# Side-chain swaps in a minibinder against a YbjN domain

The target, from a YbjN domain-containing protein of Intrasporangiaceae: MLEGYLADAGIEWEPGARSGEYVLTLPGEKKLKTVASLVAGESSLSVSAFVIRNPDENHETFYRYLLRKNLRLPGLAYAIDTAGDVYVTGRLPADGVDAAYLDQLLGALLDAADTHFNELLAIGFRTSMQKEWDWRVSRGESLRNLEAFRHLLDGRSAADA

The starting binder, 63 residues forming two helices: SLKSHVKKEYEELKKEYAETEKELEEVKEKAKKDNTEENKKEIERLIERLLFLYLEILAFAGR

Here is the predicted structure of the unmutated complex.
């Protein structure tokens, strides 16, 4: 069932370390790739997707942002692991799982992992982004991929972040 | 596992970054000798690619 769905949907996957685990690579809009896991158990389907690594800074603001986003996630939640890396996770009933259910679930998982990427960067990695911006300005290089952050980075320094 | 696959993807991003840096330096040297519109566009493309990869690397995996 699940392997047939993944094949029909053209989703790349590898077996994971756990019994029933499928490690997926999903294309995203903001991120190049989103790495996710599905674990098919007897009574439940567990899902998880990597969002972003432990931020360098602004942890309180960063975690408040994620907690507020949790209010609008149906059946999923942002969480951190022991290293502080951010995942979106869920554990859902296995009964009634079909292709339409999996499409909706993986769509929601991918959306949660991808959509807020730029905002998370701006909060948790501002100092590093400011240094990169300043270095590229000093060299006269393209800033197109940082354009979304111009209002935060232009005319400032890494010390102000 | 998910963590080991995330780490694998991070290492692949770093490798692509290094390869793209090398390609940029090669095209820059070519453009010193022959400053065509084609070479200028390729330099811009590679610089934008490096910035894209930088943002991915920055946020992708711990250490």
């Amino acid at each position: 069932m699940l392997e047939g769905y993944l094949a029909d949907a053209g989703i790349e996957w590898e077996p994971g370390a756990r019994s029933g685990e499928y490690v997926l690579t999903l294309p995203g809009e903001k991120k190049l790739k989103t790495v996710a896991s599905l674990v098919a158990g007897e009574s439940s389907l567990s899902v998880s997707a990597f969002v972003i690594r432990n931020p360098d800074e602004n942890h309180e603001t960063f975690y408040r942002y994620l907690l507020r986003k949790n209010l609008r996630l149906p059946g999923l939640a942002y969480a951190i692991d022991t290293a502080g890396d951010v995942y979106v996770t869920g554990r859902l009933p296995a009964d009634g799982v079909d292709a339409a259910y999996l499409d909706q679930l993986l769509g929601a998982l991918l959306d949660a992992a991808d959509t807020h990427f730029n905002e998370l960067l701006a909060i948790g990695f501002r100092t590093s982004m400011q240094k990169e911006w300043d270095w590229r300005v000093s060299r006269g290089e393209s800033l197109r991929n940082l354009e979304a952050f111009r209002h935060l980075l232009d005319g400032r320094s890494a010390a102000d972040a | 596992s998910l963590k080991s696959h995330v780490k694998k993807e991070y290492e692949e991003l770093k490798k692509e970054y290094a390869e793209t840096e090398k390609e940029l330096e090669e095209v820059k040297e070519k453009a010193k000798k022959d400053n065509t519109e084609e070479n200028k566009k390729e330099i811009e493309r590679l610089i934008e690619r490096l910035l894209f990869l930088y943002l991915e690397i920055l946020a992708f995996a711990g250490r």

The site has two parts. Binder helix 1 lies across target strands bearing V35, F50 and Y87, while helix 2 meets target helices around L121, F125 and L146 and loop residues L32 and R53. All structures and binding outcomes here are computed, not measured. Each candidate is compared with the reference, the best design so far.

## 1. K3W and L58M

What do K3W and L58M together mean for binding? Predicted binding is reduced. In the reference, binder K3 forms a salt bridge with target D81, and binder L58 rests against target F125 and S128. The candidate cannot be placed reliably on the target, and neither swap can be singled out. Both are dropped.

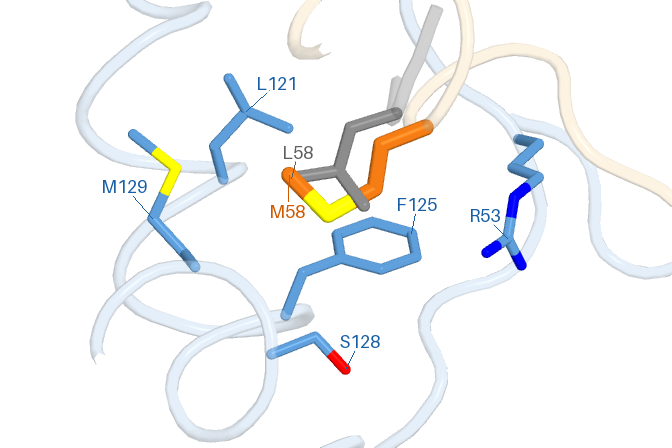
L58M, with the old side chain gray, the new one orange, and target residues including R53, F125 and S128 blue. The close-ups each come from a single predicted structure, whose polar contacts are dashed; the description keeps to bonds found in a majority of the models.

## 2. L2K

Is the L2K candidate a poorer binder than the reference? Yes, it is predicted to be poorer. Near the start of helix 1, L2 nestles among target V35, A36, S37, S48 and Y87. The candidate's placement is uncertain, but a charge probably suits this largely nonpolar patch badly. L2 stays.

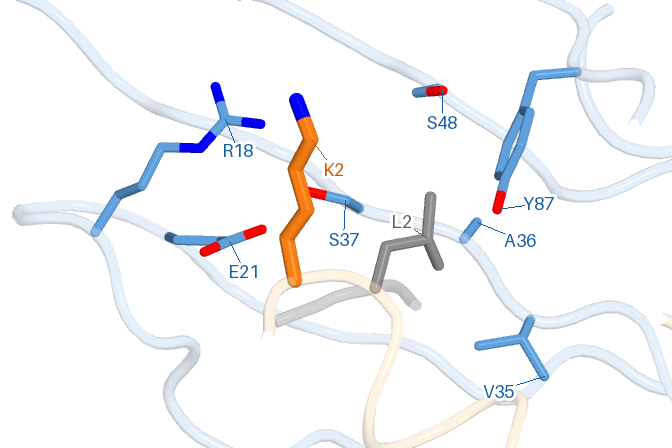
L2K laid onto the earlier design's pose, near target V35, S37 and Y87.

## 3. R63Q

How is binding affected by R63Q? Hardly at all, in the prediction. The binder's terminal R63 sits near target R53, another positive charge, whereas glutamine makes no lasting contact. Any repulsion at this end of the chain seems to cost little, and the reference stands.

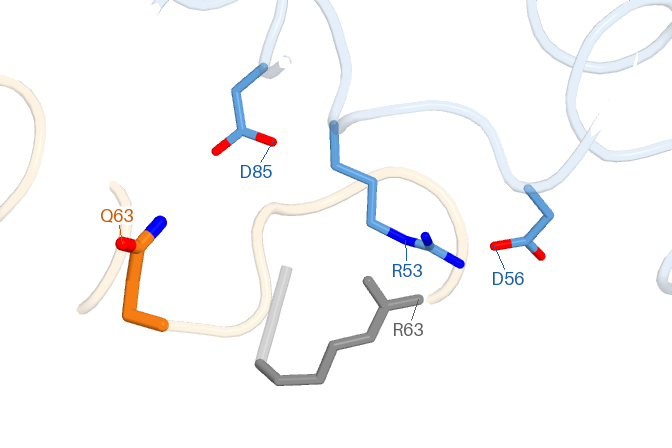
R63Q with target R53, D56 and D85.

## 4. K3L

True or false: K3L makes the binder weaker? False; predicted binding barely shifts. The salt bridge from helix 1 to target D81 disappears, and leucine only grazes target Y87. The bridge appears dispensable in this design, but the swap is not kept.

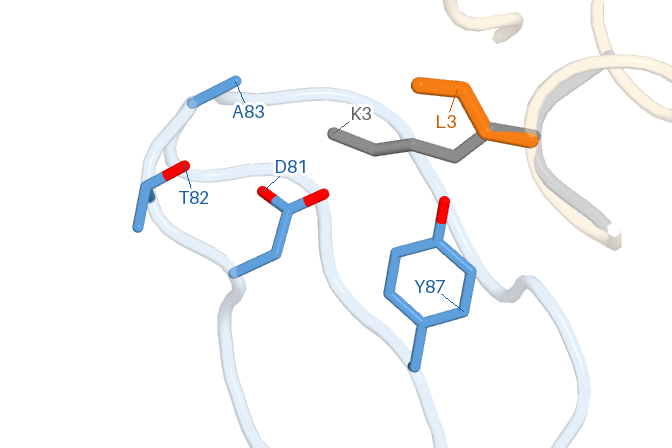
K3L with target D81, T82, A83 and Y87.

## 5. E23R

Is the effect of E23R on affinity positive, negative or null? Positive, as computed. Neither side chain at this helix 1 position holds a contact with the target, so the contacts do not explain the gain. The charge reversal might act within the binder itself. E23R enters the reference.

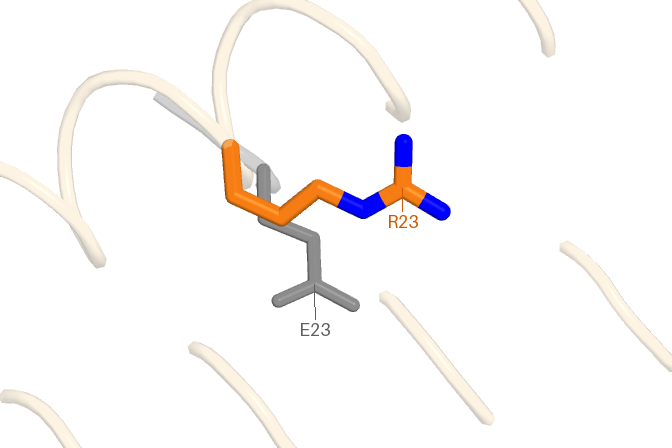
E23R, with no target residue close enough to be drawn.

## 6. L2S and L55I

What follows for binding from L2S with L55I? Predicted binding is greatly reduced. Binder L2 fits closely against target V35, S37 and Y87, which the small, polar serine only skims. On helix 2, I55 keeps leucine's contact with target L146 and adds N145. Lost nonpolar packing at position 2 is a plausible cause, though this pair cannot establish it. Neither swap is kept.

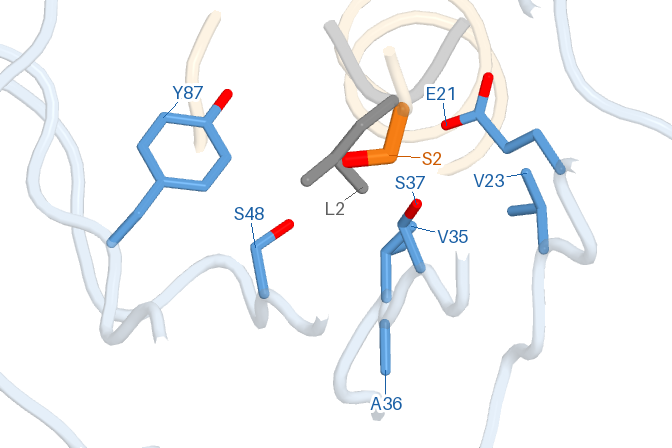
L2S among target V23, V35, S37, S48 and Y87.

## 7. K3L alongside R23

With R23 now in the binder, is the K3L candidate poorer than the reference? Yes, it is modelled as a poorer binder. Again, a salt bridge to target D81 gives way to a glancing contact with Y87. The same exchange is neutral in candidate 4, and the contacts do not account for the difference. K3 stays.

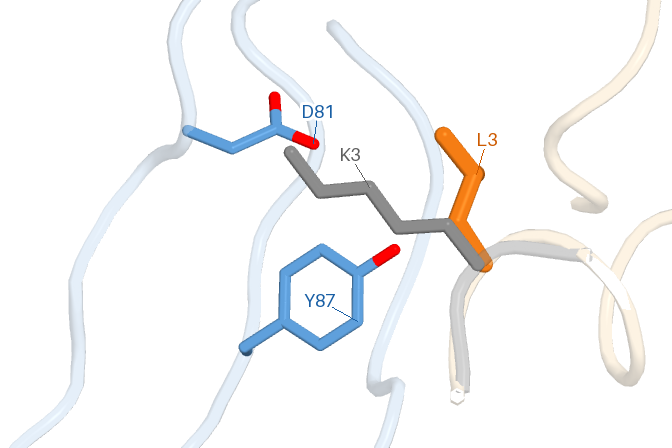
K3L with target D81 and Y87.

## 8. F60T

How does F60T affect binding? Positively, according to the prediction. In the binder's tail, F60 leans on target F50, while threonine only brushes F50 and R53. Elsewhere, binder H5 gains contact with target E14, binder L51 reaches target F149, and binder E25 forms a salt bridge with target R139. Binder E48 loses its links to target R144 and its hydrogen bond to N145. Removing the bulky ring may let the helices settle differently. F60T is carried forward.

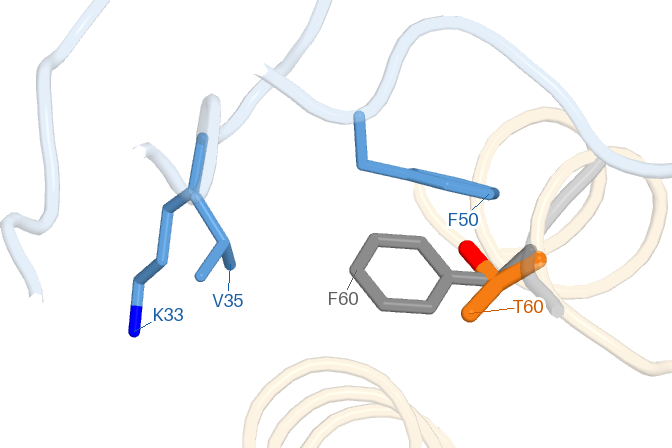
F60T with target K33, V35 and F50.

## 9. L55I

Is binding diminished by L55I alone? No, predicted binding is undiminished. Binder L55 now sits against target L121, M129 and F149, and isoleucine trades M129 for F117 in the same hydrophobic cluster. This tolerance points toward L2S as the trouble in candidate 6, although the reference has since changed. L55 is retained.

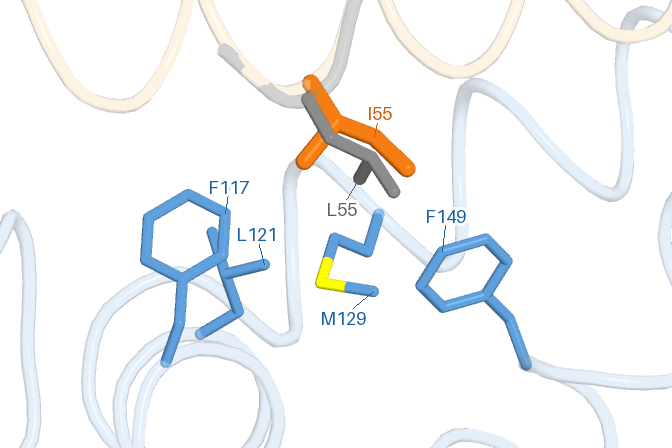
L55I among target F117, L121, M129 and F149.

## 10. K8R and E56N

True or false: K8R with E56N weakens the binder? False, it is predicted to become stronger. On helix 1, R8 preserves the salt bridge to target E14. On helix 2, N56 keeps the contacts with target K31 and L32, including the hydrogen bond to the L32 backbone, and adds F117. A neutral amide may sit more comfortably beside that ring than a charge does, but the swaps are not tested separately. Both join the reference.

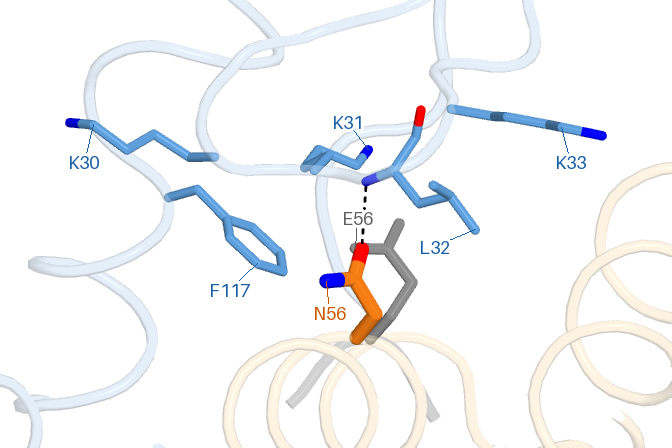
E56N with target K30, K31, L32, K33 and F117.

## 11. L50A

Does L50A raise affinity, lower it or leave it alone? The computed effect is about null. Leucine and alanine at this helix 2 position both make only marginal contact with target R136, so size seems unimportant. New salt bridges from binder E21 to target R136 and R139 bring no net gain, and the reference is unchanged.

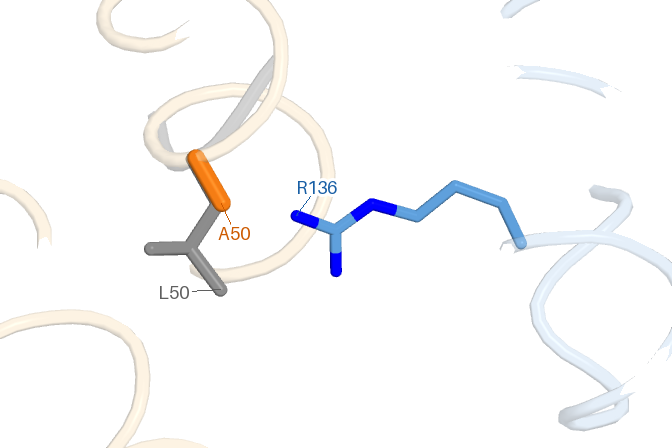
L50A with target R136.

## 12. A59G

What is the binding consequence of A59G? Predicted binding is enhanced. At the end of helix 2, glycine gives up alanine's contacts with target I52 and F117 but keeps the backbone-to-backbone hydrogen bond with R53. Binder N56 gains a hydrogen bond to the backbone of target K30, binder F52 also reaches K30, and binder A61 meets target F50. Glycine's small size or flexibility may let these neighbours fit better. A59G is adopted.

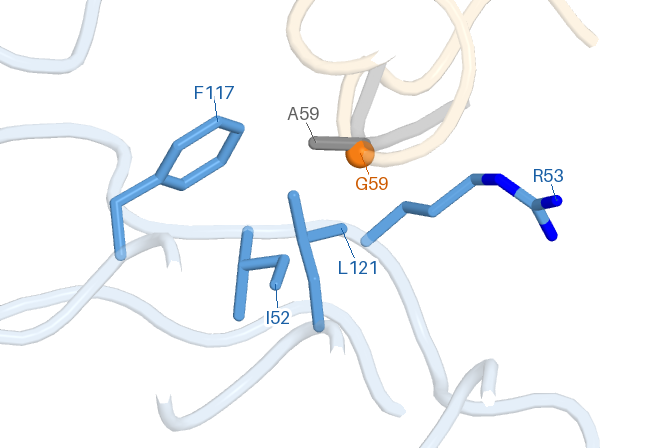
A59G with target I52, R53, F117 and L121.

## 13. L58K

Is the L58K candidate a poorer binder than the reference? No, it is predicted to be equivalent. Like leucine, lysine on helix 2 lies against target L121, F125 and S128 and keeps the backbone hydrogen bond with R53. Its long carbon chain probably stands in for leucine, despite bringing a like charge near R53. L58 stays.

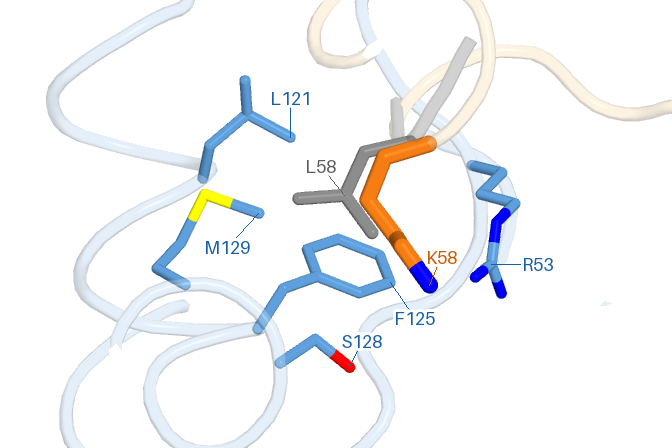
L58K with target R53, L121, F125 and S128.

## 14. F52K

How is binding affected by F52K? It isn't, really, in the model. On helix 2, lysine maintains phenylalanine's contacts with target K30 and L32 and adds a hydrogen bond to the backbone of E29. This target loop apparently does not require an aromatic partner. The reference stands.

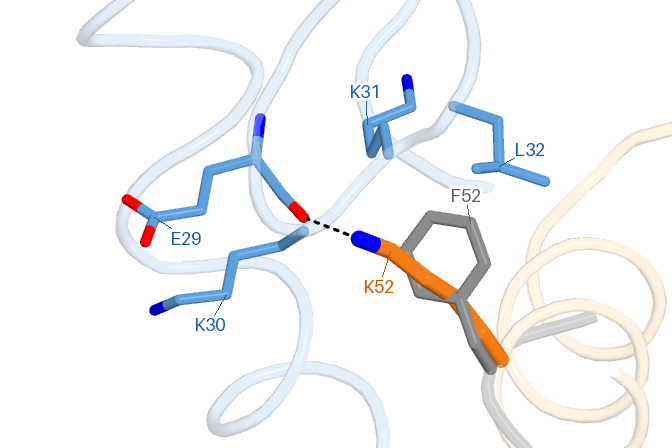
F52K beside target E29, K30, K31 and L32.

## 15. E44D

Is binding diminished in the E44D candidate? No, it is expected to hold steady. Binder E44, on helix 2, rests against target N145, and the shorter aspartate forms a hydrogen bond with it instead. The two interactions seem comparable, and E44 remains.

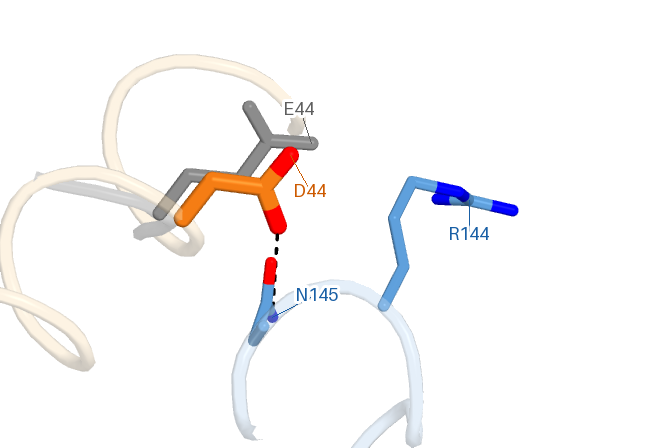
E44D with target R144 and N145.

## 16. L51W

True or false: L51W makes a weaker binder? False; modelled binding scarcely moves. On helix 2, L51 touches target F149, and tryptophan extends to E132, W133, R136 and L146 as well. There appears to be room for the ring, but covering charged residues may offset the added packing. The swap is not kept.

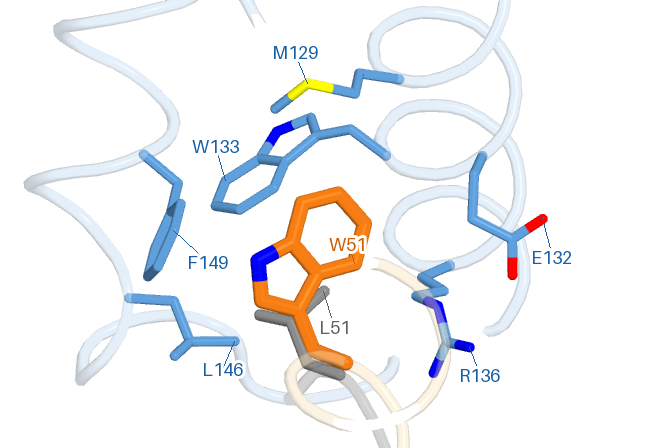
L51W among target E132, W133, R136, L146 and F149.

## 17. F52M

Is the effect of F52M on affinity positive, negative or null? Essentially null, as predicted. Methionine keeps the contact with target L32 and loses that with K30, while binder R49, L53 and N56 also come against L32. As with lysine, a long flexible side chain seems an adequate substitute. F52 stays.

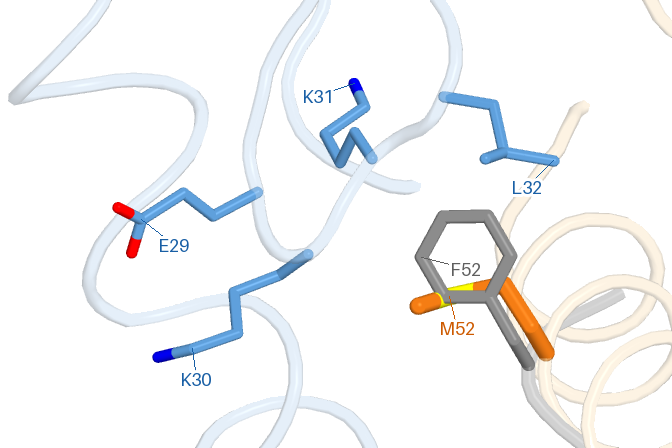
F52M beside target E29, K30, K31 and L32.

## The best design and what the target wants

Candidate 12 is the best overall. It carries K8R, E23R, E56N, A59G and F60T, and is predicted to bind far better than the start.

Its sequence: SLKSHVKREYEELKKEYAETEKRLEEVKEKAKKDNTEENKKEIERLIERLLFLYLNILGTAGR

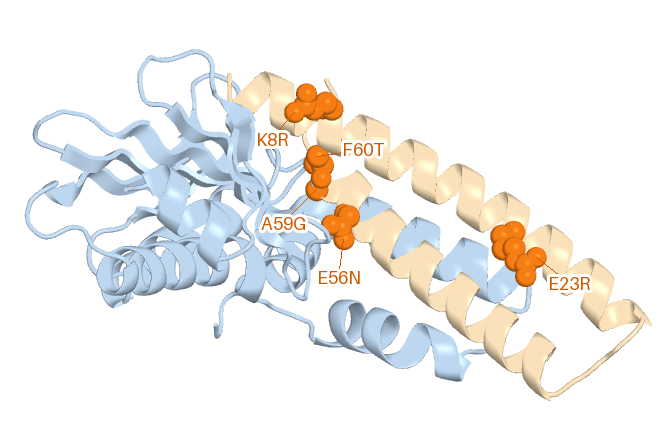
The final complex, with the target pale blue, the binder pale orange and side chains that differ from the start as orange spheres.

On binder helix 1, the predictions favor leucine at position 2 against the target strands around V35 and Y87. Charged side chains complete this face, with binder R8 pairing with target E14 and binder E12 with target K33. Arginine is preferred to glutamate at position 23, despite making no steady contact.

On helix 2, they favor hydrophobic side chains at 51 and 55 against target F149 and its neighbours, and a substantial carbon chain at 58 against target L121 and F125. Position 52 accepts phenylalanine, lysine or methionine. Hydrogen bonds to the target backbone come from binder Y54, G59 and N56, the last tested only together with R8. Smaller residues do better where the helix ends, with glycine at 59 and threonine at 60.

The predictions argue against lysine, and probably serine, at binder position 2, and against phenylalanine at 60. Replacing binder K3 is neutral at best, and extra contacts alone, as with W51, do not ensure better predicted binding.